The surface that this binder covers on the RNA polymerase sigma factor SigI, from Bacillota, is mostly helical and hydrophobic. Nonpolar side chains from the N-terminus of the target sequence lie beside others from helices much later in the chain, with charged residues around the rim.

The target sequence: MTKLFKILKKRKTIEERIRDIQEGNEEEKNSIIQEHIPFIKKILSQQLGRYIEIENDDMFSIGLMAFNEAIDKYETSRGKFLSFAAIVIKNRSIDQLRKQSRTSNEVIVSQMIGDDGEASSTDHMASVESFENRVEAKVDMGIFIKRMAEFQVTLDDLINEAPRHMDTRLNAIKIGRYVHENHQLKEKLLRRKKLPTSELMKELMVSKKVVQGSRKFIIAVILILDSNLDTMKEYISQVEGGDYIDE

The starting design, a 67-residue minibinder with four helices: MSKSEKRRKALRKILKIIAEYLGEELSEEEELELIIIMLIEGVPPFIYEFGLPPEVYDTLEEIIDEL

Here is the predicted structure of the unmutated complex.
Amino acid sequence: MTKLFKILKKRKTIEERIRDIQEGNEEEKNSIIQEHIPFIKKILSQQLGRYIEIENDDMFSIGLMAFNEAIDKYETSRGKFLSFAAIVIKNRSIDQLRKQSRTSNEVIVSQMIGDDGEASSTDHMASVESFENRVEAKVDMGIFIKRMAEFQVTLDDLINEAPRHMDTRLNAIKIGRYVHENHQLKEKLLRRKKLPTSELMKELMVSKKVVQGSRKFIIAVILILDSNLDTMKEYISQVEGGDYIDE
Amino acid sequence: MSKSEKRRKALRKILKIIAEYLGEELSEEEELELIIIMLIEGVPPFIYEFGLPPEVYDTLEEIIDEL
Repeated sequence: MTKLFKILKKRKTIEERIRDIQEGNEEEKNSIIQEHIPFIKKILSQQLGRYIEIENDDMFSIGLMAFNEAIDKYETSRGKFLSFAAIVIKNRSIDQLRKQSRTSNEVIVSQMIGDDGEASSTDHMASVESFENRVEAKVDMGIFIKRMAEFQVTLDDLINEAPRHMDTRLNAIKIGRYVHENHQLKEKLLRRKKLPTSELMKELMVSKKVVQGSRKFIIAVILILDSNLDTMKEYISQVEGGDYIDE
Repeated sequence: MSKSEKRRKALRKILKIIAEYLGEELSEEEELELIIIMLIEGVPPFIYEFGLPPEVYDTLEEIIDEL
């Protein structure tokens, strides 16, 4: 197993890291903030419609303070941390814009975090490679690819049809889970090589457009759930368990 | 080039940058699996799993903005 997959498979979730910070790990707080500077800049740029520079932009300072506030106030009842943090950053940027339009107030930023371009990834690598795990992963991936081909689903189909917005993607994943867990629907899918669209529309109260708009992605989700691809199955479960930031 | 080909190349570029930083080479099967994971999770959440330096994330975010 490559280091990349080991990181994905054994990673602490950001929510677990936030909990560690809230329990007193202040060193982790600085680490997570530095790792998410690009995220903060992206949220601010989307909200403001302009590029954000670290050194000379009051709004970056506001975003950084907002991210820090989000770390301190996060609770699992608020969904995924990055979704919560994006809301906090957006709200504080709006407040700052309103403040700037009425008066010019100086924001005092006591930020000790530099742009540290020399973080080493070697400290994040606890790599133990297993030859048997690599062989099993190739076999399982080969079975999945073959099954997708039986449904006339290619990688390009998935790239084209995978929902870009989180609410649509979550809905497609939930449809896939429903079929996988419903024995009759799953057997019909596997036999006919087609989604049972009429049954899905009726049983889930969804439109034909919703089912057919992500049809090939939904099929891929079902085939992943019906496989031994444990890493992909974990990511499906993570999406079902929370809200993500919409891109 | 088609829209899906442009997106596939962008996703591959993201993986190449991450893999190079980690000192890894990806097989075609591993690359395919990671692309599918990105489609499931969403590309922005995916890249933040790796604890990369800010300048690497800046490069990745530029690619994502073009998707």

Every structure here is a computed model, and every outcome a prediction drawn from such models rather than a measurement.

Binder helix 2 runs through the middle of the site, while helix 1 reaches from target Ile159 to target Leu4. Each candidate carries several binder substitutions and is compared with the parent sequence, the best design up to that point.

What happens with glutamate in place of Leu22 and aspartate in place of Glu33? The candidate scores about level with the parent sequence, which is retained. At the end of helix 1, Glu22 gives up target Leu4, keeps target Ile7 and forms a salt bridge with target Arg11. In helix 2, the shorter Asp33 still meets target Phe5 and Met232 but misses Met141. The new charge pair may offset the lost nonpolar contact.

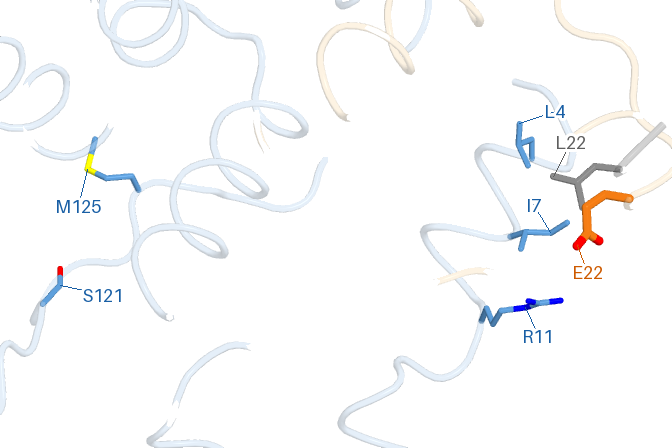
Glutamate in place of Leu22 near target Leu4, Ile7 and Arg11, with the old side chain gray, the new one orange and target residues blue. Only one of the repeated predictions is pictured each time, with dashes for its possible hydrogen bonds; a bond that most other predictions lack is treated as absent in the text.

How does the binder fare with valine in place of Leu11, isoleucine in place of Tyr21 and arginine in place of Glu49? It scores below the parent sequence. In helix 1, Val11 settles against target Ile159, and Ile21 loses a marginal contact with target Ala119. In helix 3, Arg49 hydrogen-bonds to the backbone of target Leu8 but leaves target Arg11. Repulsion between the arginines is plausible, though the charge reversal is not tested alone.

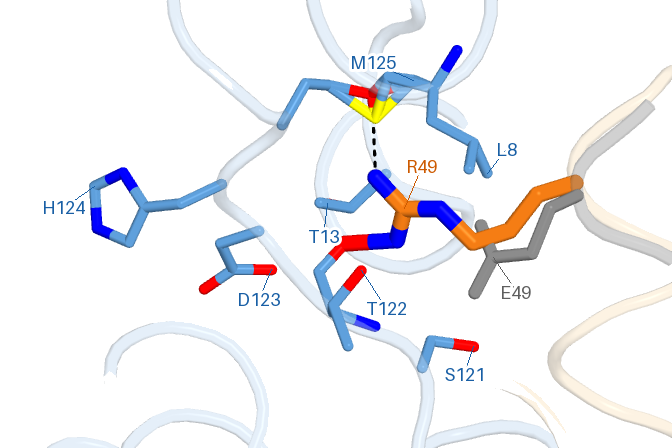
Arginine in place of Glu49, with target Leu8, Thr13 and Asp123.

What about tyrosine in place of Gly42 and histidine in place of Tyr48? This pair scores far below the parent sequence. Tyr48, in helix 3, lies against target His36 and Phe39 and bonds to the latter's backbone; histidine exchanges all that for target Leu82. Tyr42 only grazes the target, and neighboring binder Glu41 loses its backbone hydrogen bond to target Arg169. The loop after helix 2 may need glycine's flexibility.

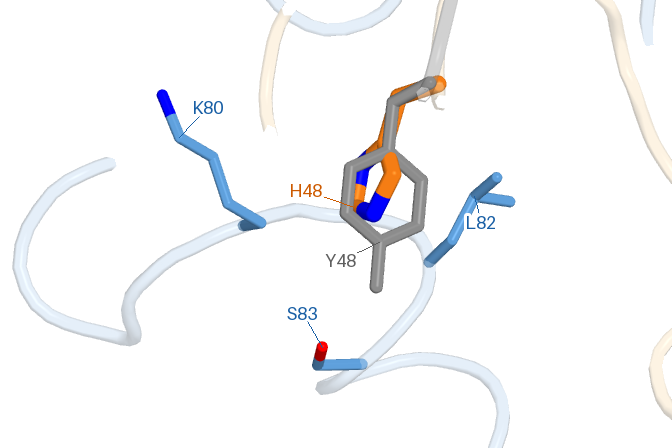
Histidine in place of Tyr48 near target Lys80, Leu82 and Ser83, with the old binder overlaid on the new pose.

What comes of methionine in place of both Glu33 and Ile37? The candidate scores above the parent sequence, and both substitutions are carried forward. Met33 touches the same target residues as the glutamate, Phe5, Met141 and Met232, but brings no charge among them. One turn along helix 2, Met37 keeps target Met232 and Tyr235 and also reaches Phe5 and Leu8. Long, flexible, nonpolar side chains probably fill this region better, although their separate contributions are unknown.

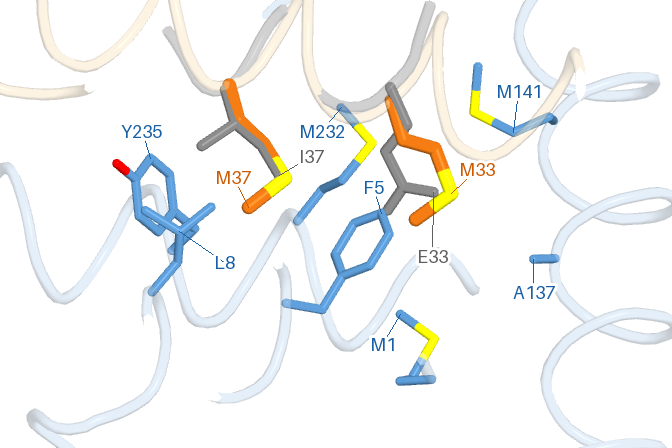
Methionines in place of Glu33 and Ile37, among target Phe5, Leu8, Met141, Met232 and Tyr235.

Where do valine in place of Leu26, alanine in place of Glu29 and phenylalanine in place of Leu34 leave the design? It scores below the parent sequence. In helix 2, Ala29 retains target Lys138 and Met141, and Phe34 adds target Leu8. However, both loop residue 26 and binder Ile18 lose target Leu4. A shorter loop side chain and a bulkier helix residue may together spoil the fit around that leucine.

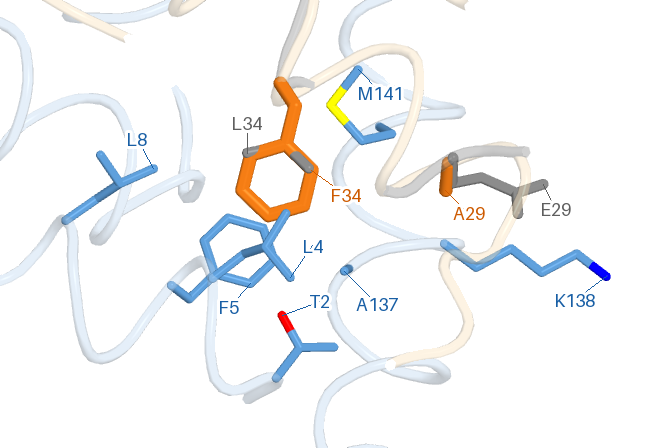
Phenylalanine in place of Leu34 and alanine in place of Glu29 near target Leu4, Phe5, Lys138 and Met141, with the old binder overlaid.

What is the effect of glutamine in place of Leu22, histidine in place of Glu24 and leucine in place of Phe46? Together they score far below the parent sequence. Positions 22 and 24, which between them cover target Thr2, Lys3, Leu4 and Ile7, cease to make steady contact. In helix 3, Leu46 loses the phenyl ring's contact with target Leu8. The binder shifts, probably because several supports for the target's N-terminal segment vanish at once.

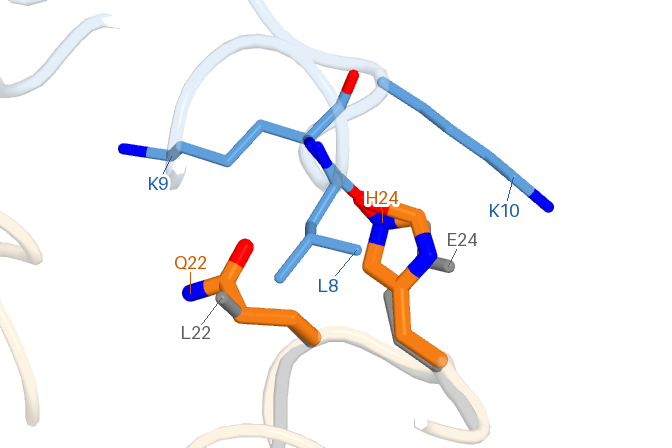
Histidine in place of Glu24 and glutamine in place of Leu22, with target Leu8, Lys9 and Lys10 and the old binder overlaid.

How do tyrosine in place of Leu22 and leucine in place of Ile40 compare? They score roughly even with the parent sequence and are not kept. Tyr22 covers target Lys3, Leu4 and Ile7 as leucine does, though without the backbone hydrogen bond to Lys3. Late in helix 2, Leu40 preserves the backbone bond to target Arg169 and trades target Val239 for Ile173. Both look like exchanges of comparable nonpolar surface.

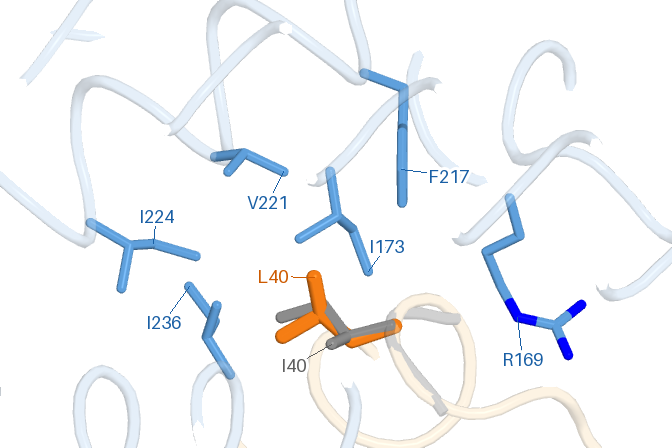
Leucine in place of Ile40 near target Arg169, Ile173, Phe217 and Ile236, with the old binder overlaid.

What follows from alanine in place of Ile18, methionine in place of Leu22 and alanine in place of Pro45? The result scores below the parent sequence. In helix 1, Ala18 falls short of target Leu4, while Met22 keeps target Leu4 and Ile7 but lets go of Lys3. Thinner coverage of the target's N-terminus is a likely cost. Position 45 has no lasting target contact in either form, so contacts cannot explain any part it plays.

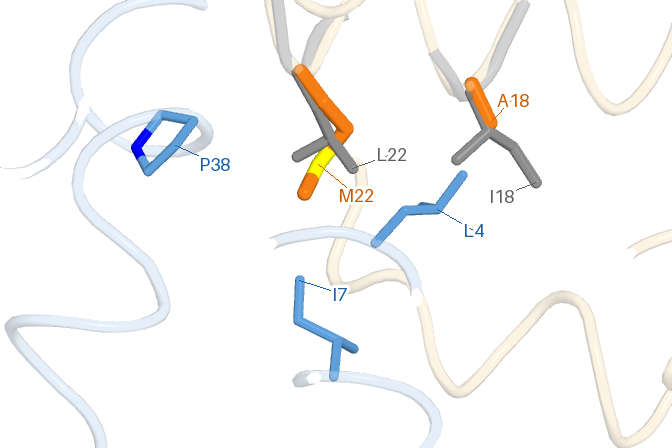
Methionine in place of Leu22 and alanine in place of Ile18 near target Leu4 and Ile7, with the old binder overlaid.

What if helix 2 carries isoleucine in place of Leu32, phenylalanine in place of Met33 and proline in place of Leu34? This candidate scores below the parent sequence. All three positions keep their partners, and Phe33 adds target Thr231, yet the binder moves and its Leu26 loses target Leu4. Proline lacks the amide hydrogen needed within a helix, so backbone distortion is a reasonable suspect, as is crowding by the new ring.

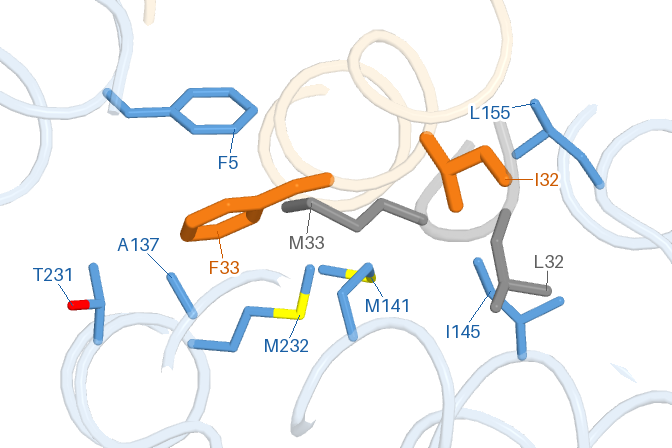
Phenylalanine in place of Met33 and isoleucine in place of Leu32, with target Phe5, Met141, Ile145, Leu155 and Met232.

How does the design respond to phenylalanine in place of Arg8, arginine in place of Glu30 and tyrosine in place of Leu39? It scores far below the parent sequence, and the binder cannot be placed reliably. Only the old contacts offer clues: Arg8 and Glu30 form salt bridges with target Asp156 and Arg134, respectively, and Leu39 nestles among target Leu158, Ile159 and Ala162. Neither charge pair can survive these substitutions, and tyrosine may be too large for the leucine's niche.

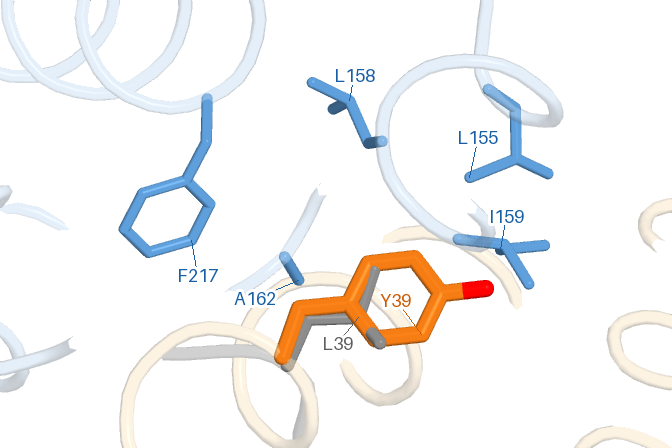
Tyrosine in place of Leu39, laid onto the earlier pose beside target Leu158, Ile159 and Ala162.

What do glycine in place of Arg8, phenylalanine in place of Met33 and methionine in place of Phe46 bring? The combination scores far below the parent sequence. Gly8 forfeits the salt bridge to target Asp156 and the contact with target Leu155, and may also loosen helix 1. Met46 loses target Leu8, while Phe33 again adds target Thr231. Losses at both ends of the site probably outweigh that addition.

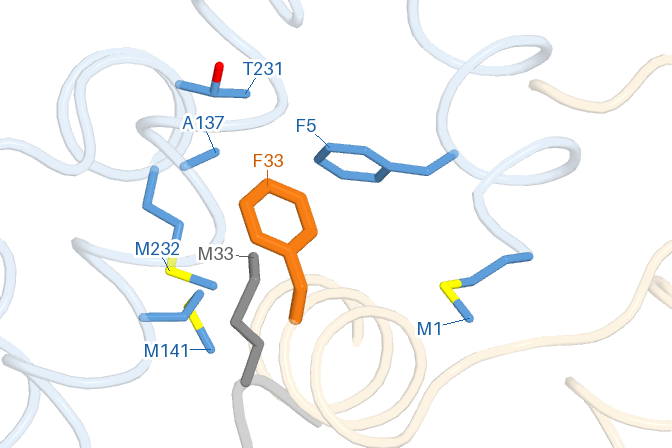
Phenylalanine in place of Met33, with target Phe5, Met141, Thr231 and Met232.

And glutamine in place of Arg8 with arginine in place of Glu24? This candidate also scores far below the parent sequence. Gln8 reduces the salt bridge with target Asp156 to a hydrogen bond and loses target Leu155. In the loop, Arg24 leaves target Thr2, Lys3 and Leu4, perhaps repelled by the lysine. The binder changes position, and its Ile18 and Leu22 lose target Leu4 as well.

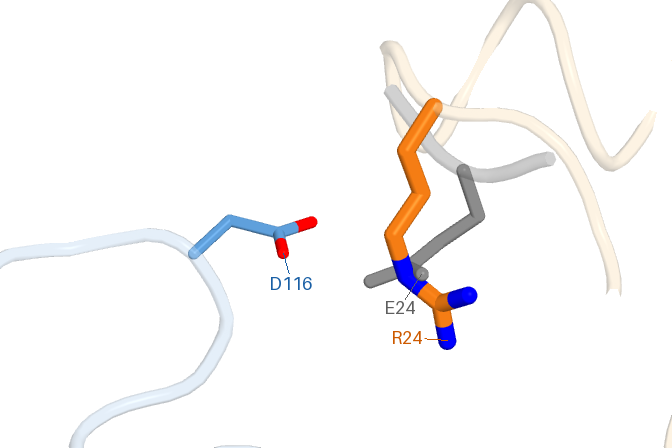
Arginine in place of Glu24, with target Asp116 and the old binder overlaid.

What happens with tyrosine in place of Leu22, asparagine in place of Glu41 and proline in place of Gly51? The candidate scores above the parent sequence, so all three are carried forward. Tyr22 keeps target Leu4 and Ile7 but not Lys3. Asn41, ending helix 2, reproduces glutamate's contacts with target Arg169, Tyr235 and Val239. Pro51 only brushes target Ile7, while nearby binder Glu49 gains a hydrogen bond to target Tyr235. That bond, less charge beside a nonpolar patch or a stiffer loop could each help; the contacts do not settle which.

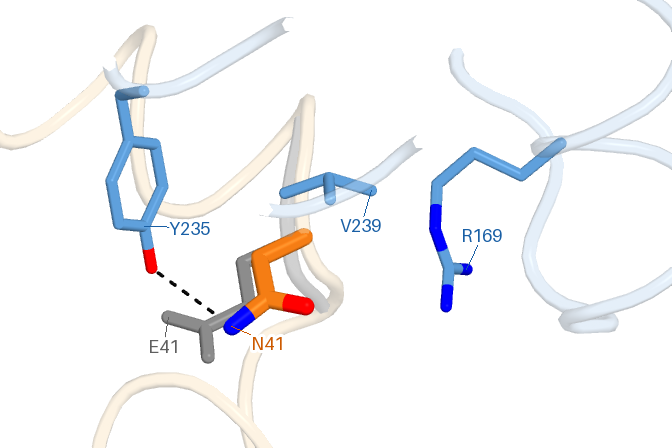
Asparagine in place of Glu41, with target Arg169, Tyr235 and Val239.

How does the binder fare with lysine in place of Glu24, arginine in place of Glu29 and tyrosine in place of Leu39? It scores far below the parent sequence, with no dependable model of the complex. Glu24 and Glu29 lie against target Lys3 and Lys138, respectively, so reversing their charges could bring repulsion. Tyr39 has now appeared in both candidates that cannot be placed, which suggests crowding near target Ala162 without proving it.

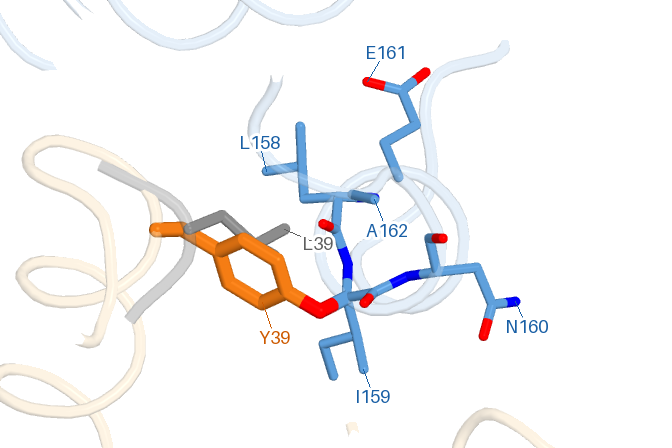
Tyrosine in place of Leu39, with target Leu158, Ile159 and Ala162.

What comes of tyrosine in place of Arg7, isoleucine in place of Leu11 and glutamine in place of Met37? These score below the parent sequence. Both helix 1 positions stay on target Ile159, though Tyr7 lacks arginine's hydrogen bond to target Asn160. Gln37 retains target Phe5 and Tyr235 but loses Leu8 and Met232. Although glutamine is close to methionine in length, its polar amide probably suits these oily surroundings poorly.

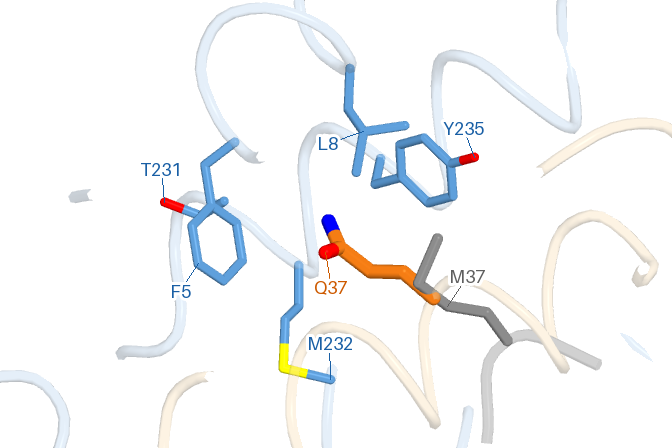
Glutamine in place of Met37, with target Phe5, Leu8, Met232 and Tyr235.

Where do aspartate in place of Tyr22 and glutamate in place of Phe50 lead? The candidate scores far below the parent sequence. Both original rings cover target Leu4 and Ile7, and Phe50, in the loop after helix 3, also covers target Leu8. Asp22 meets only target Lys3, Glu50 scarcely reaches target Ile7, and the binder shifts. Since glutamate at 22 was tolerated earlier, the likelier cause is losing Phe50, or both rings together.

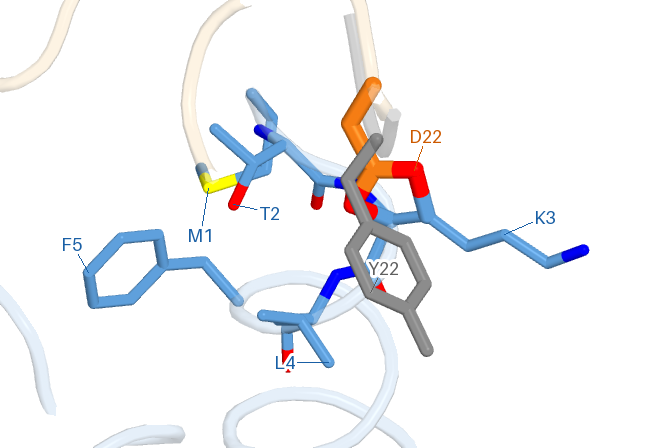
Aspartate in place of Tyr22 near target Lys3 and Leu4, with the old binder overlaid.

What about methionine in place of Arg7 and aspartate in place of Glu25? The pair scores on a par with the parent sequence, which stays. Met7 keeps target Ile159, shedding both the hydrogen bond to target Asn160 and a like-charge approach to target Arg164. In the loop, Asp25 gains a backbone hydrogen bond to target Arg134. Small gains and losses may cancel.

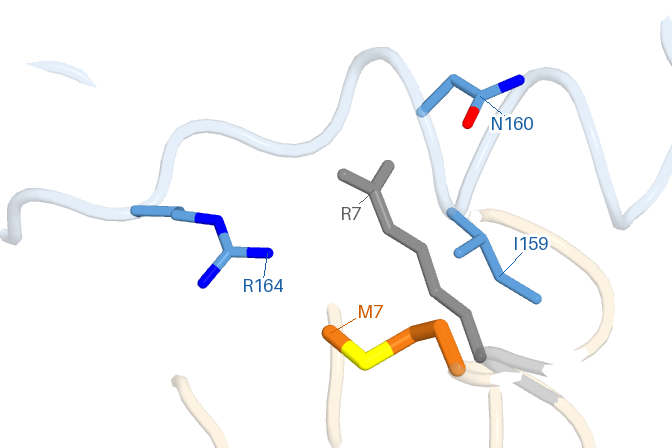
Methionine in place of Arg7, with target Ile159, Asn160 and Arg164.

What is the effect of isoleucine in place of Leu11, phenylalanine in place of Glu29 and tyrosine in place of Glu49? This candidate scores below the parent sequence. Ile11 remains on target Ile159, and Phe29 adds target Arg134 and Ala137, but binder Leu32 loses target Met141 and Ile145. Tyr49 abandons target Leu8 and Tyr235 for Arg11, Lys12 and Thr13. New contacts at the rim seem a poor exchange for those nearer the center.

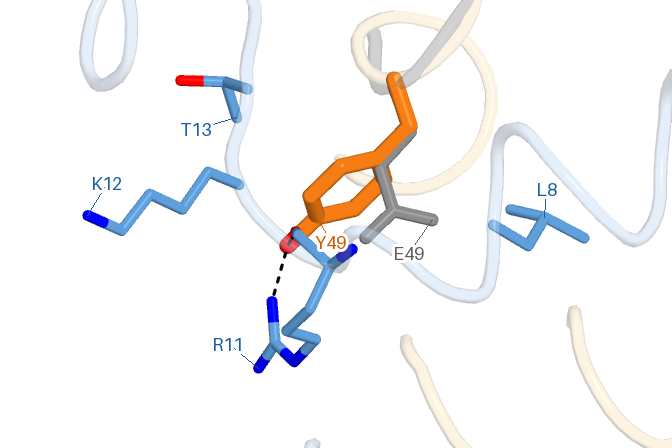
Tyrosine in place of Glu49 near target Leu8, Arg11, Lys12 and Thr13, with the old binder overlaid.

The best design overall combines Tyr22, Met33, Met37, Asn41 and Pro51. It scores far above the starting design, and its interface is predicted with confidence.

Its sequence: MSKSEKRRKALRKILKIIAEYYGEELSEEEELMLIIMMLINGVPPFIYEFPLPPEVYDTLEEIIDEL

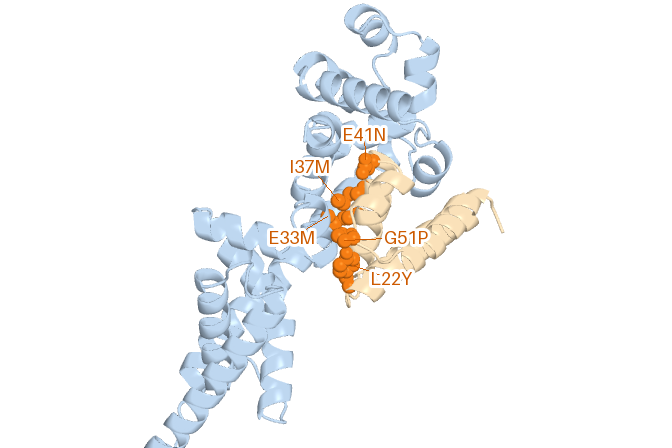
The final complex, with the target pale blue, the binder pale orange and side chains that differ from the start as orange spheres.

The predictions favor a binder whose helix 2 presents an unbroken nonpolar face. Flexible methionines at 33 and 37 suit target Phe5 and Met232, flanked by aliphatic residues at binder positions 32, 36, 39 and 40. At the helix end, the backbone bonds to target Arg169, and a polar side chain at 41 bonds to target Tyr235.

On one side, the models favor binder Ile18, Phe46 and Phe50 around target Leu4, Ile7 and Leu8, with glutamates at binder positions 24 and 49. On the other, they favor binder Arg8 paired with target Asp156. Binder positions 7 and 22 allow some variety.

Since substitutions always come in groups, the cautions are inferences. The predictions argue against proline inside helix 2, aromatic bulk at 33 or 39, a polar residue at 37, positive charge in place of the interface glutamates, replacing Gly42 and Tyr48 together, and stripping the nonpolar cover from the target's N-terminal segment.